User: The target is calpain-7 from Paramuricea clavata, possibly just one domain of it: MVDIQSLCDDGRKFATEAVKYDEAGDIEQAIFFYSEASDALLKAWSVDNSLNIRSKVENYIARAEELYQHKGNDSVKKPLKSSQQVGDSTSFLFII

The starting design is a 63-residue minibinder: MKKELFDFMERQLRRFKTKEAEEAIRYVESMYDSLNDEEFLEAVLAGIKYVMGMAILDLKANN

How does it sit?

Expert: The structures here are models, so every effect on binding is a prediction, not a measurement. The binder lays its first and third helices across a helical face of the target. The first runs from the target's Trp45 past Val57 and Ile61 to Tyr68. The third covers the target's Leu42 and Ile31, with acidic residues alongside.

User: What happens with the binder mutations R11N and I56M together?

Expert: Arg11 sits near the target's like-charged Arg54, and Ile56 packs against its Glu28, Ile31 and Phe32. This design is predicted to bind worse than the starting one, which remains the parent, the best design so far. Asn11 has no lasting contact, and Met56 loses the target's Ile31. Poorer packing may outweigh any relief from repulsion, though the mutations aren't separated.

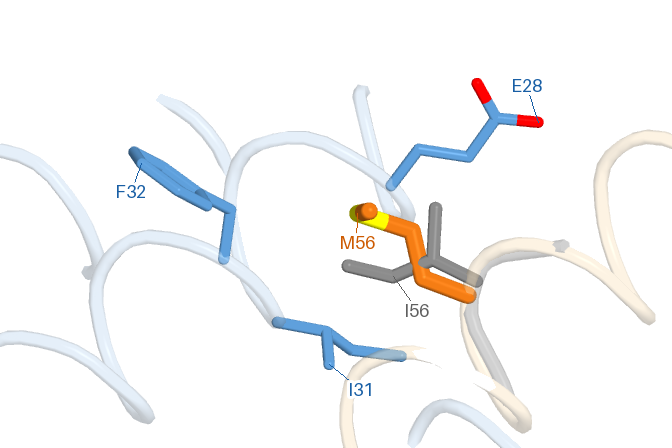
I56M is shown with the old side chain in gray, the new one in orange, and target residues Glu28, Ile31 and Phe32 in blue. Only one of the repeated predictions is pictured each time, with dashes for its possible hydrogen bonds; the description keeps to bonds found in a majority of the models.

User: And F8R?

Expert: The binder's Phe8, in the first helix, lies against the target's Leu42, Arg54, Val57 and Glu58. The modelled interaction gets weaker. Arg8 forms a salt bridge with Glu58, but gives up the packing and brings positive charge near Arg54. This pocket probably needs a nonpolar occupant.

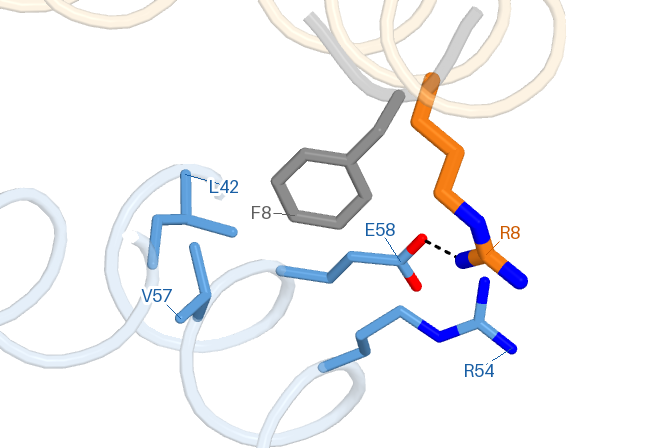
F8R appears beside the target's Leu42, Arg54, Val57 and Glu58.

User: What about L45H with A55F?

Expert: Both are in the third helix, where Leu45 meets the target's Asp39, Leu42 and Lys43, and Ala55 meets its Tyr68. The pair is predicted to weaken binding greatly, and no reliable bound arrangement emerges. Histidine may be too polar for its site, or phenylalanine too bulky.

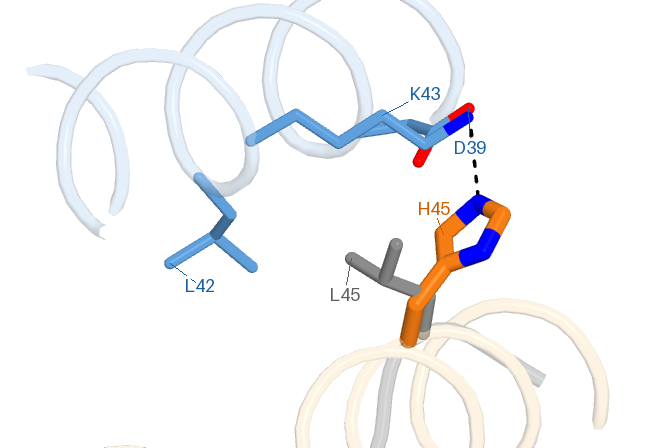
L45H is drawn with the target's Asp39, Leu42 and Lys43.

User: How do F16S and K49D fare?

Expert: The binder's Phe16 packs on the target's Ile61, Glu65 and Tyr68, with a backbone hydrogen bond to Gln69. Its Lys49 forms a salt bridge with the target's Glu36 and touches Asp39. The design is predicted to bind far worse, with no dependable placement. Serine removes a large nonpolar surface and aspartate faces acidic neighbours, so either could be responsible.

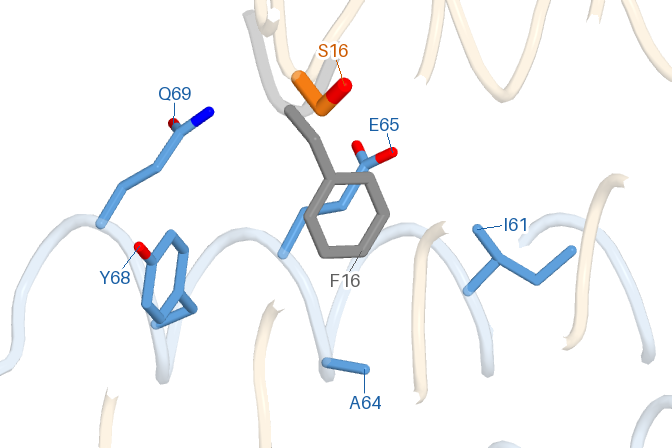
F16S is shown near the target's Ile61, Glu65, Tyr68 and Gln69.

User: What does F8L do alongside E20A?

Expert: Phe8 fills the pocket by the target's Leu42 and Val57, while Glu20, in the binder's second helix, has no steady partner. The modelled interaction gets stronger, and this design becomes the parent. Leu8 keeps the target's Arg54, Val57 and Glu58 but leaves Leu42, and Ala20 stays off the interface. The binder's Arg15 gains a salt bridge to Glu65, and Met52 picks up Ile61 as Phe16 loses it. Leucine may let the helices settle differently, or alanine may stabilize the binder, so neither earns sole credit.

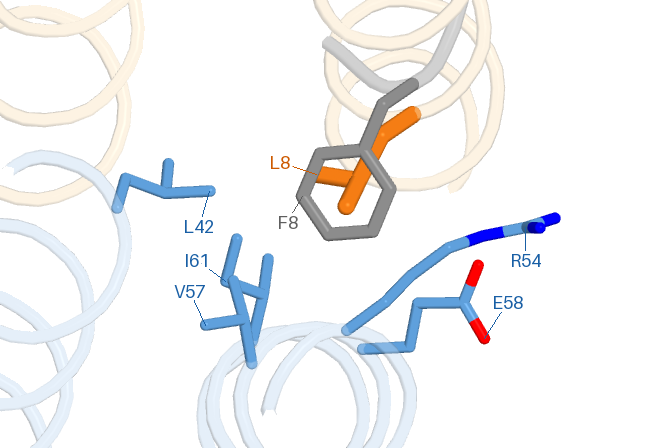
F8L is pictured among the target's Leu42, Arg54, Val57, Glu58 and Ile61.

User: And F16I on that parent?

Expert: Phe16 now rests on the target's Glu65 and Tyr68 and still bonds to Gln69. The mutation is predicted to weaken binding. Ile16 keeps both packing partners but loses the backbone hydrogen bond, and the binder's Thr18 slips off Tyr68. A branched side chain probably supports this helix end less well than a flat ring.

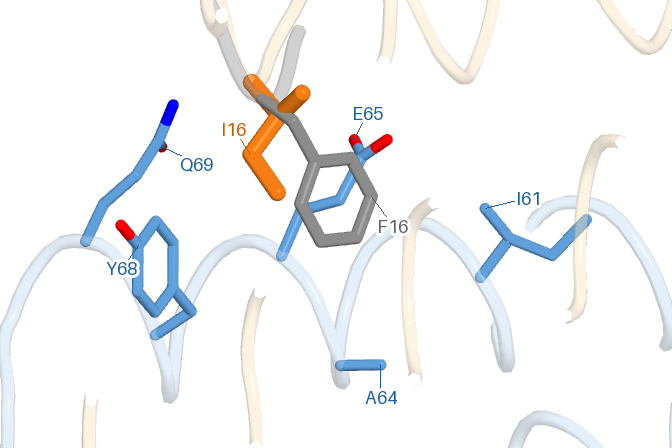
F16I is shown with the target's Ala64, Glu65, Tyr68 and Gln69.

User: What about K17I plus D58P?

Expert: The binder's loop residue Lys17 only grazes the target's Gln69, whereas its Asp58 packs on and hydrogen-bonds to Tyr68. Together the mutations are predicted to weaken binding sharply, leaving the pose uncertain. Proline cannot make that side-chain bond and tends to break helices, making it the likelier, though unproven, cause.

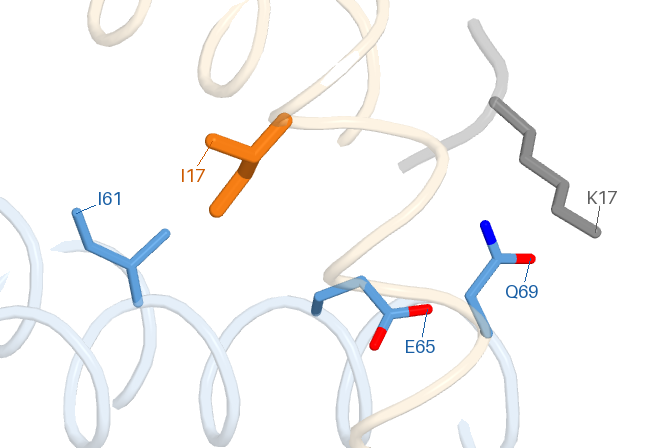
K17I is overlaid on the parent's pose near the target's Ile61, Glu65 and Gln69.

User: How does A55M do by itself?

Expert: Ala55 sits against the target's Tyr68. The modelled interaction gets much weaker. Met55 still touches that ring, but the binder's Phe16 loses both Tyr68 and its bond to Gln69. The longer side chain seems to crowd its neighbour, which would also fit the earlier design containing A55F.

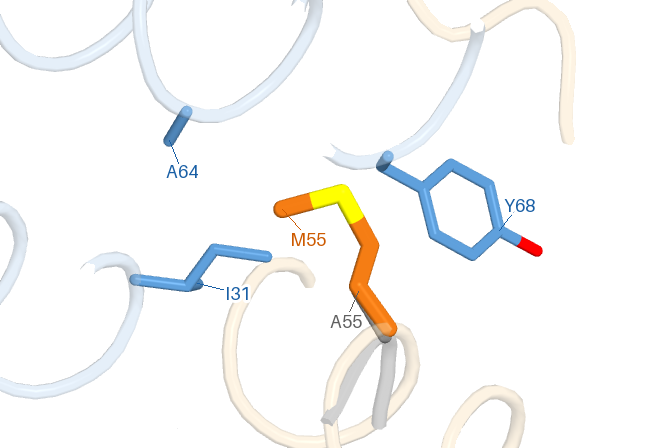
A55M appears with the target's Ile31, Ala64 and Tyr68.

User: And L5D?

Expert: Leu5, early in the first helix, packs on the target's Trp45. This design is predicted to bind far worse and has no trustworthy pose. Pressing a charged carboxylate against tryptophan in place of a hydrophobic side chain is probably costly.

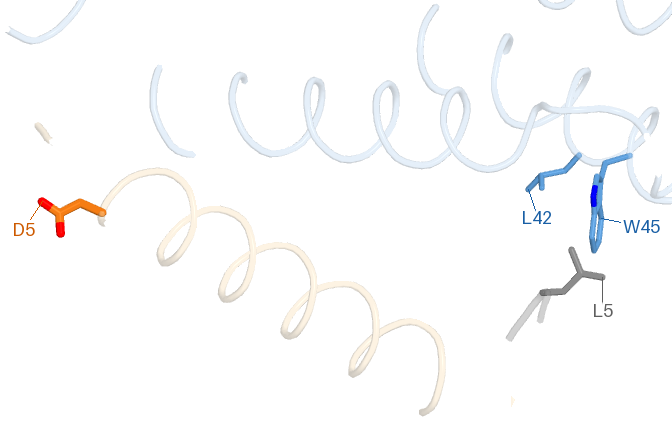
L5D is laid onto the parent's pose beside the target's Leu42 and Trp45.

User: What happens with L13E and R15E?

Expert: Leu13 just brushes the target's Ile61, and Arg15 packs against and pairs with its Glu65. The modelled interaction gets far weaker, with no convincing placement. Glu15 would face a like charge, while Glu13 might disturb the binder's own core. Their shares can't be separated.

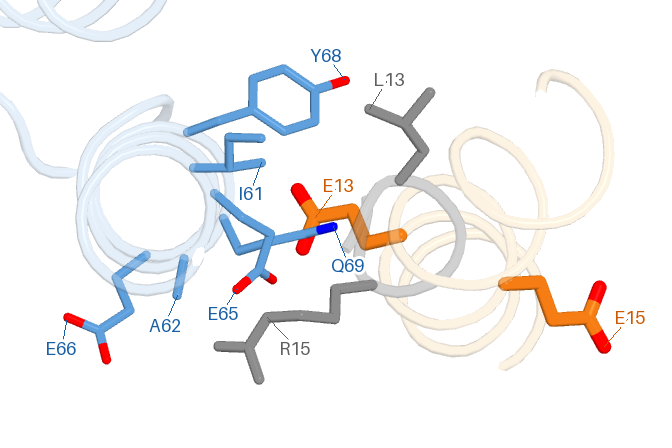
R15E and L13E are overlaid on the parent's pose near the target's Ile61, Glu65, Glu66 and Gln69.

User: What about E4D?

Expert: The binder's Glu4 leans on the target's Trp45. Predicted binding is essentially unchanged, and the parent stays. Asp4 keeps that contact, so the extra length of glutamate seems unimportant.

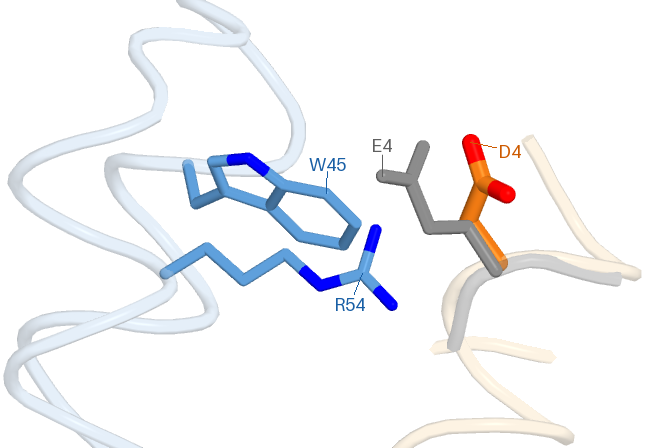
E4D is drawn with the target's Trp45 and Arg54.

User: And R15Q?

Expert: Arg15 has its packing and salt bridge with the target's Glu65. The modelled interaction stays about the same, so the mutation isn't carried forward. Gln15 keeps the packing without the bridge. Positive charge appears dispensable here, although negative charge may still be unwelcome.

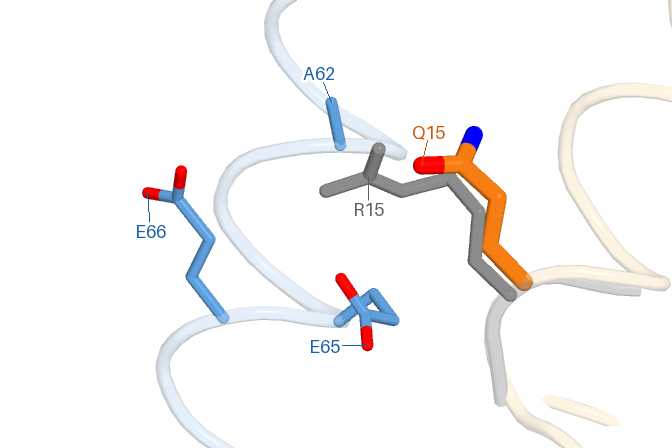
R15Q is shown beside the target's Ala62, Glu65 and Glu66.

User: How do F16L and L45Y do together?

Expert: Phe16 contacts the target's Glu65, Tyr68 and Gln69, and Leu45 its Asp39, Leu42 and Lys43. The design is predicted to bind much worse. Leu16 lacks the backbone bond to Gln69, Tyr45 loses Asp39, and the binder's Lys49 loses a salt bridge to that same aspartate. Tyrosine may be too large, but both ends of the interface change.

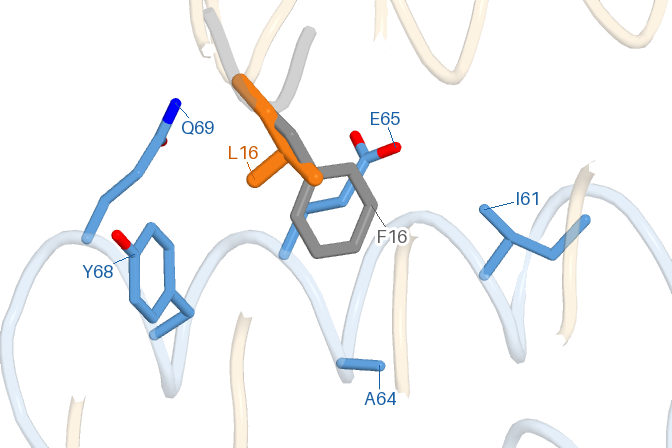
F16L is pictured with the target's Ala64, Glu65, Tyr68 and Gln69.

User: What if F16L comes with R11K instead?

Expert: Phe16 has the same partners, and in this parent Arg11 forms a salt bridge with the target's Glu58 while lying near Arg54. This pair is predicted to weaken binding, though less severely. Lys11 scarcely reaches Glu58, and Leu16 touches Glu65, Tyr68 and Gln69 without the hydrogen bond. The binder's Thr18 also leaves Tyr68, as with F16I. That suggests the ring matters, though the lost bridge could contribute.

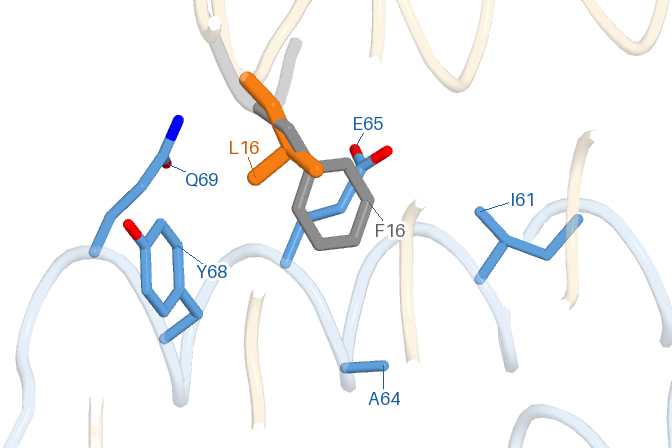
F16L appears near the target's Ile61, Glu65, Tyr68 and Gln69.

User: And F16H with L41I?

Expert: Phe16 lies on the target's Glu65 and Tyr68, and the third helix's Leu41 on its Leu42 and Ser46. The modelled interaction gets much weaker, and no clear pose remains. Histidine's ring may be too polar to replace phenylalanine, but the mutation at 41 could also be at fault.

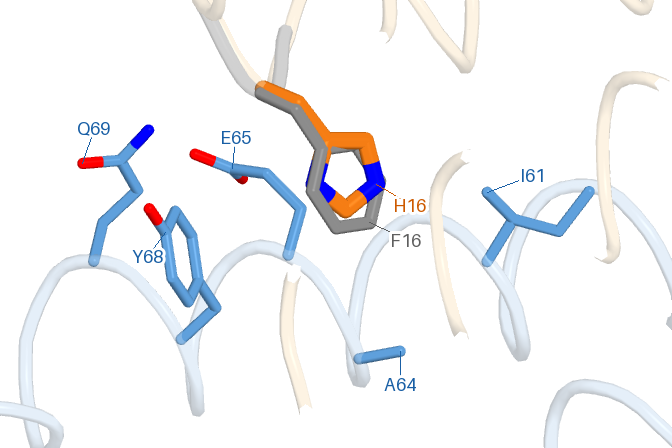
F16H is superposed on the parent's pose by the target's Glu65, Tyr68 and Gln69.

User: What does L45I do?

Expert: Leu45 packs on the target's Asp39, Leu42 and Lys43. The mutation is predicted to strengthen binding, so it joins F8L and E20A in the new parent. Ile45 has the same partners, so the contacts don't explain the gain. Its shape may simply fit more snugly.

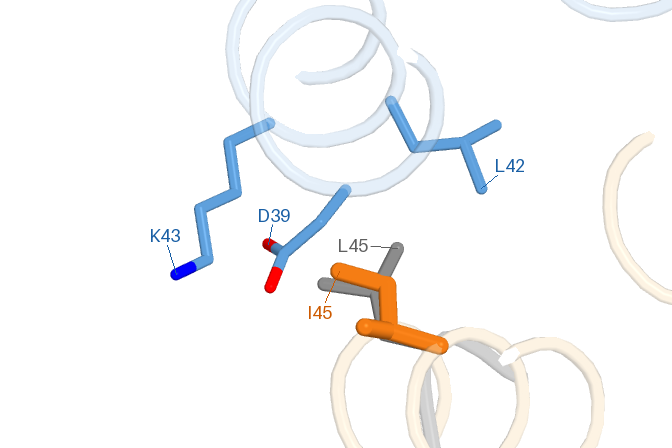
L45I is shown against the target's Asp39, Leu42 and Lys43.

User: And L8T?

Expert: The binder's Leu8 now touches the target's Val57 and Glu58. This design is predicted to bind worse. Thr8 keeps only Glu58, and the binder's Met1 comes off Trp45, although Glu4 gains a salt bridge to Arg54. Like arginine, threonine probably fails to cover the nonpolar Val57.

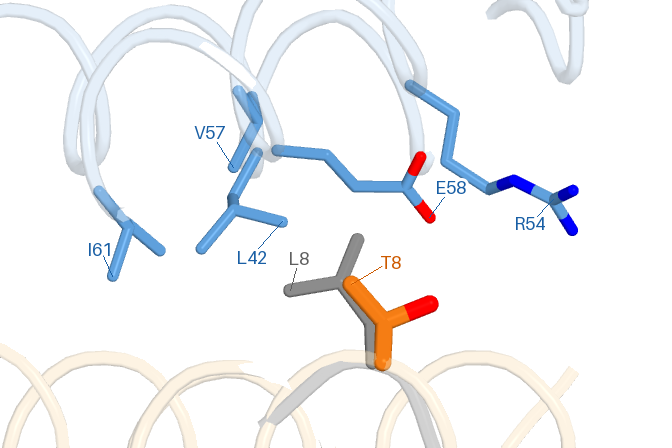
L8T is drawn among the target's Leu42, Arg54, Val57 and Glu58.

User: What about Q12E with M52I?

Expert: Gln12 packs on the target's Glu58 and Ile61, and Met52 spans its Ile31, Tyr34, Ser35 and Ile61. The pair is predicted to weaken binding substantially. Glu12 keeps its partners but puts negative charge beside Glu58, while the shorter Ile52 loses Tyr34 and Ile61. Repulsion and lost reach are both plausible causes.

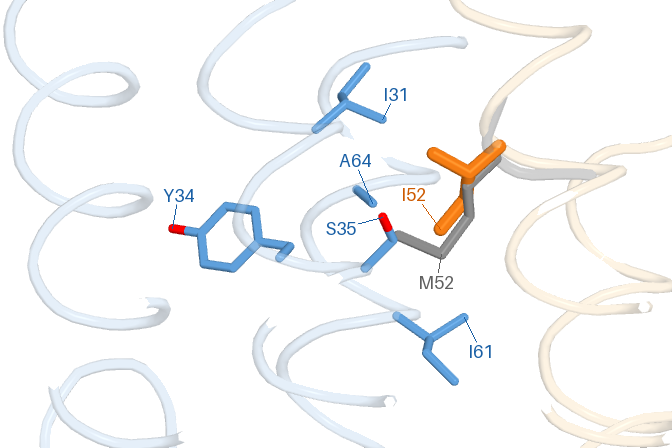
M52I is pictured with the target's Ile31, Tyr34, Ser35 and Ile61.

User: Which design comes out best overall?

Expert: The one carrying F8L, E20A and L45I is predicted to bind far better than the start, with a confidently modelled interface: MKKELFDLMERQLRRFKTKAAEEAIRYVESMYDSLNDEEFLEAVIAGIKYVMGMAILDLKANN

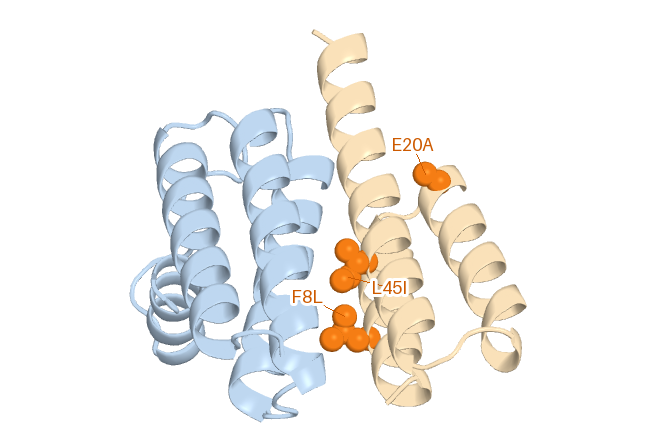
The whole final complex shows the target in pale blue and the binder in pale orange, with side chains that differ from the start as orange spheres.

User: So what does this target want from a binder?

Expert: The predictions favor well-sized hydrophobic side chains along both contacting helices. On the first, that means the binder's Leu5 against the target's Trp45, Leu8 against Val57, and Phe16 against Glu65 and Tyr68. On the third, they favor Ile45 over the target's Leu42 and a small Ala55 beside Tyr68.

The evidence for keeping the binder's Met52, Ile56 and Asp58 is less direct, since each changes only in a pair. The same goes for Arg11, which pairs with the target's Glu58, and Lys49, which pairs with its Glu36 and Asp39. Binder position 4 tolerates aspartate, and position 15 glutamine.

The predictions disfavor charged or polar residues at binder positions 5 and 8, bulk at 55, and the tested replacements for Phe16. With less certainty, they also argue against histidine or tyrosine at 45, proline at 58, and acidic side chains at 12, 15 or 49, where the target is already negatively charged.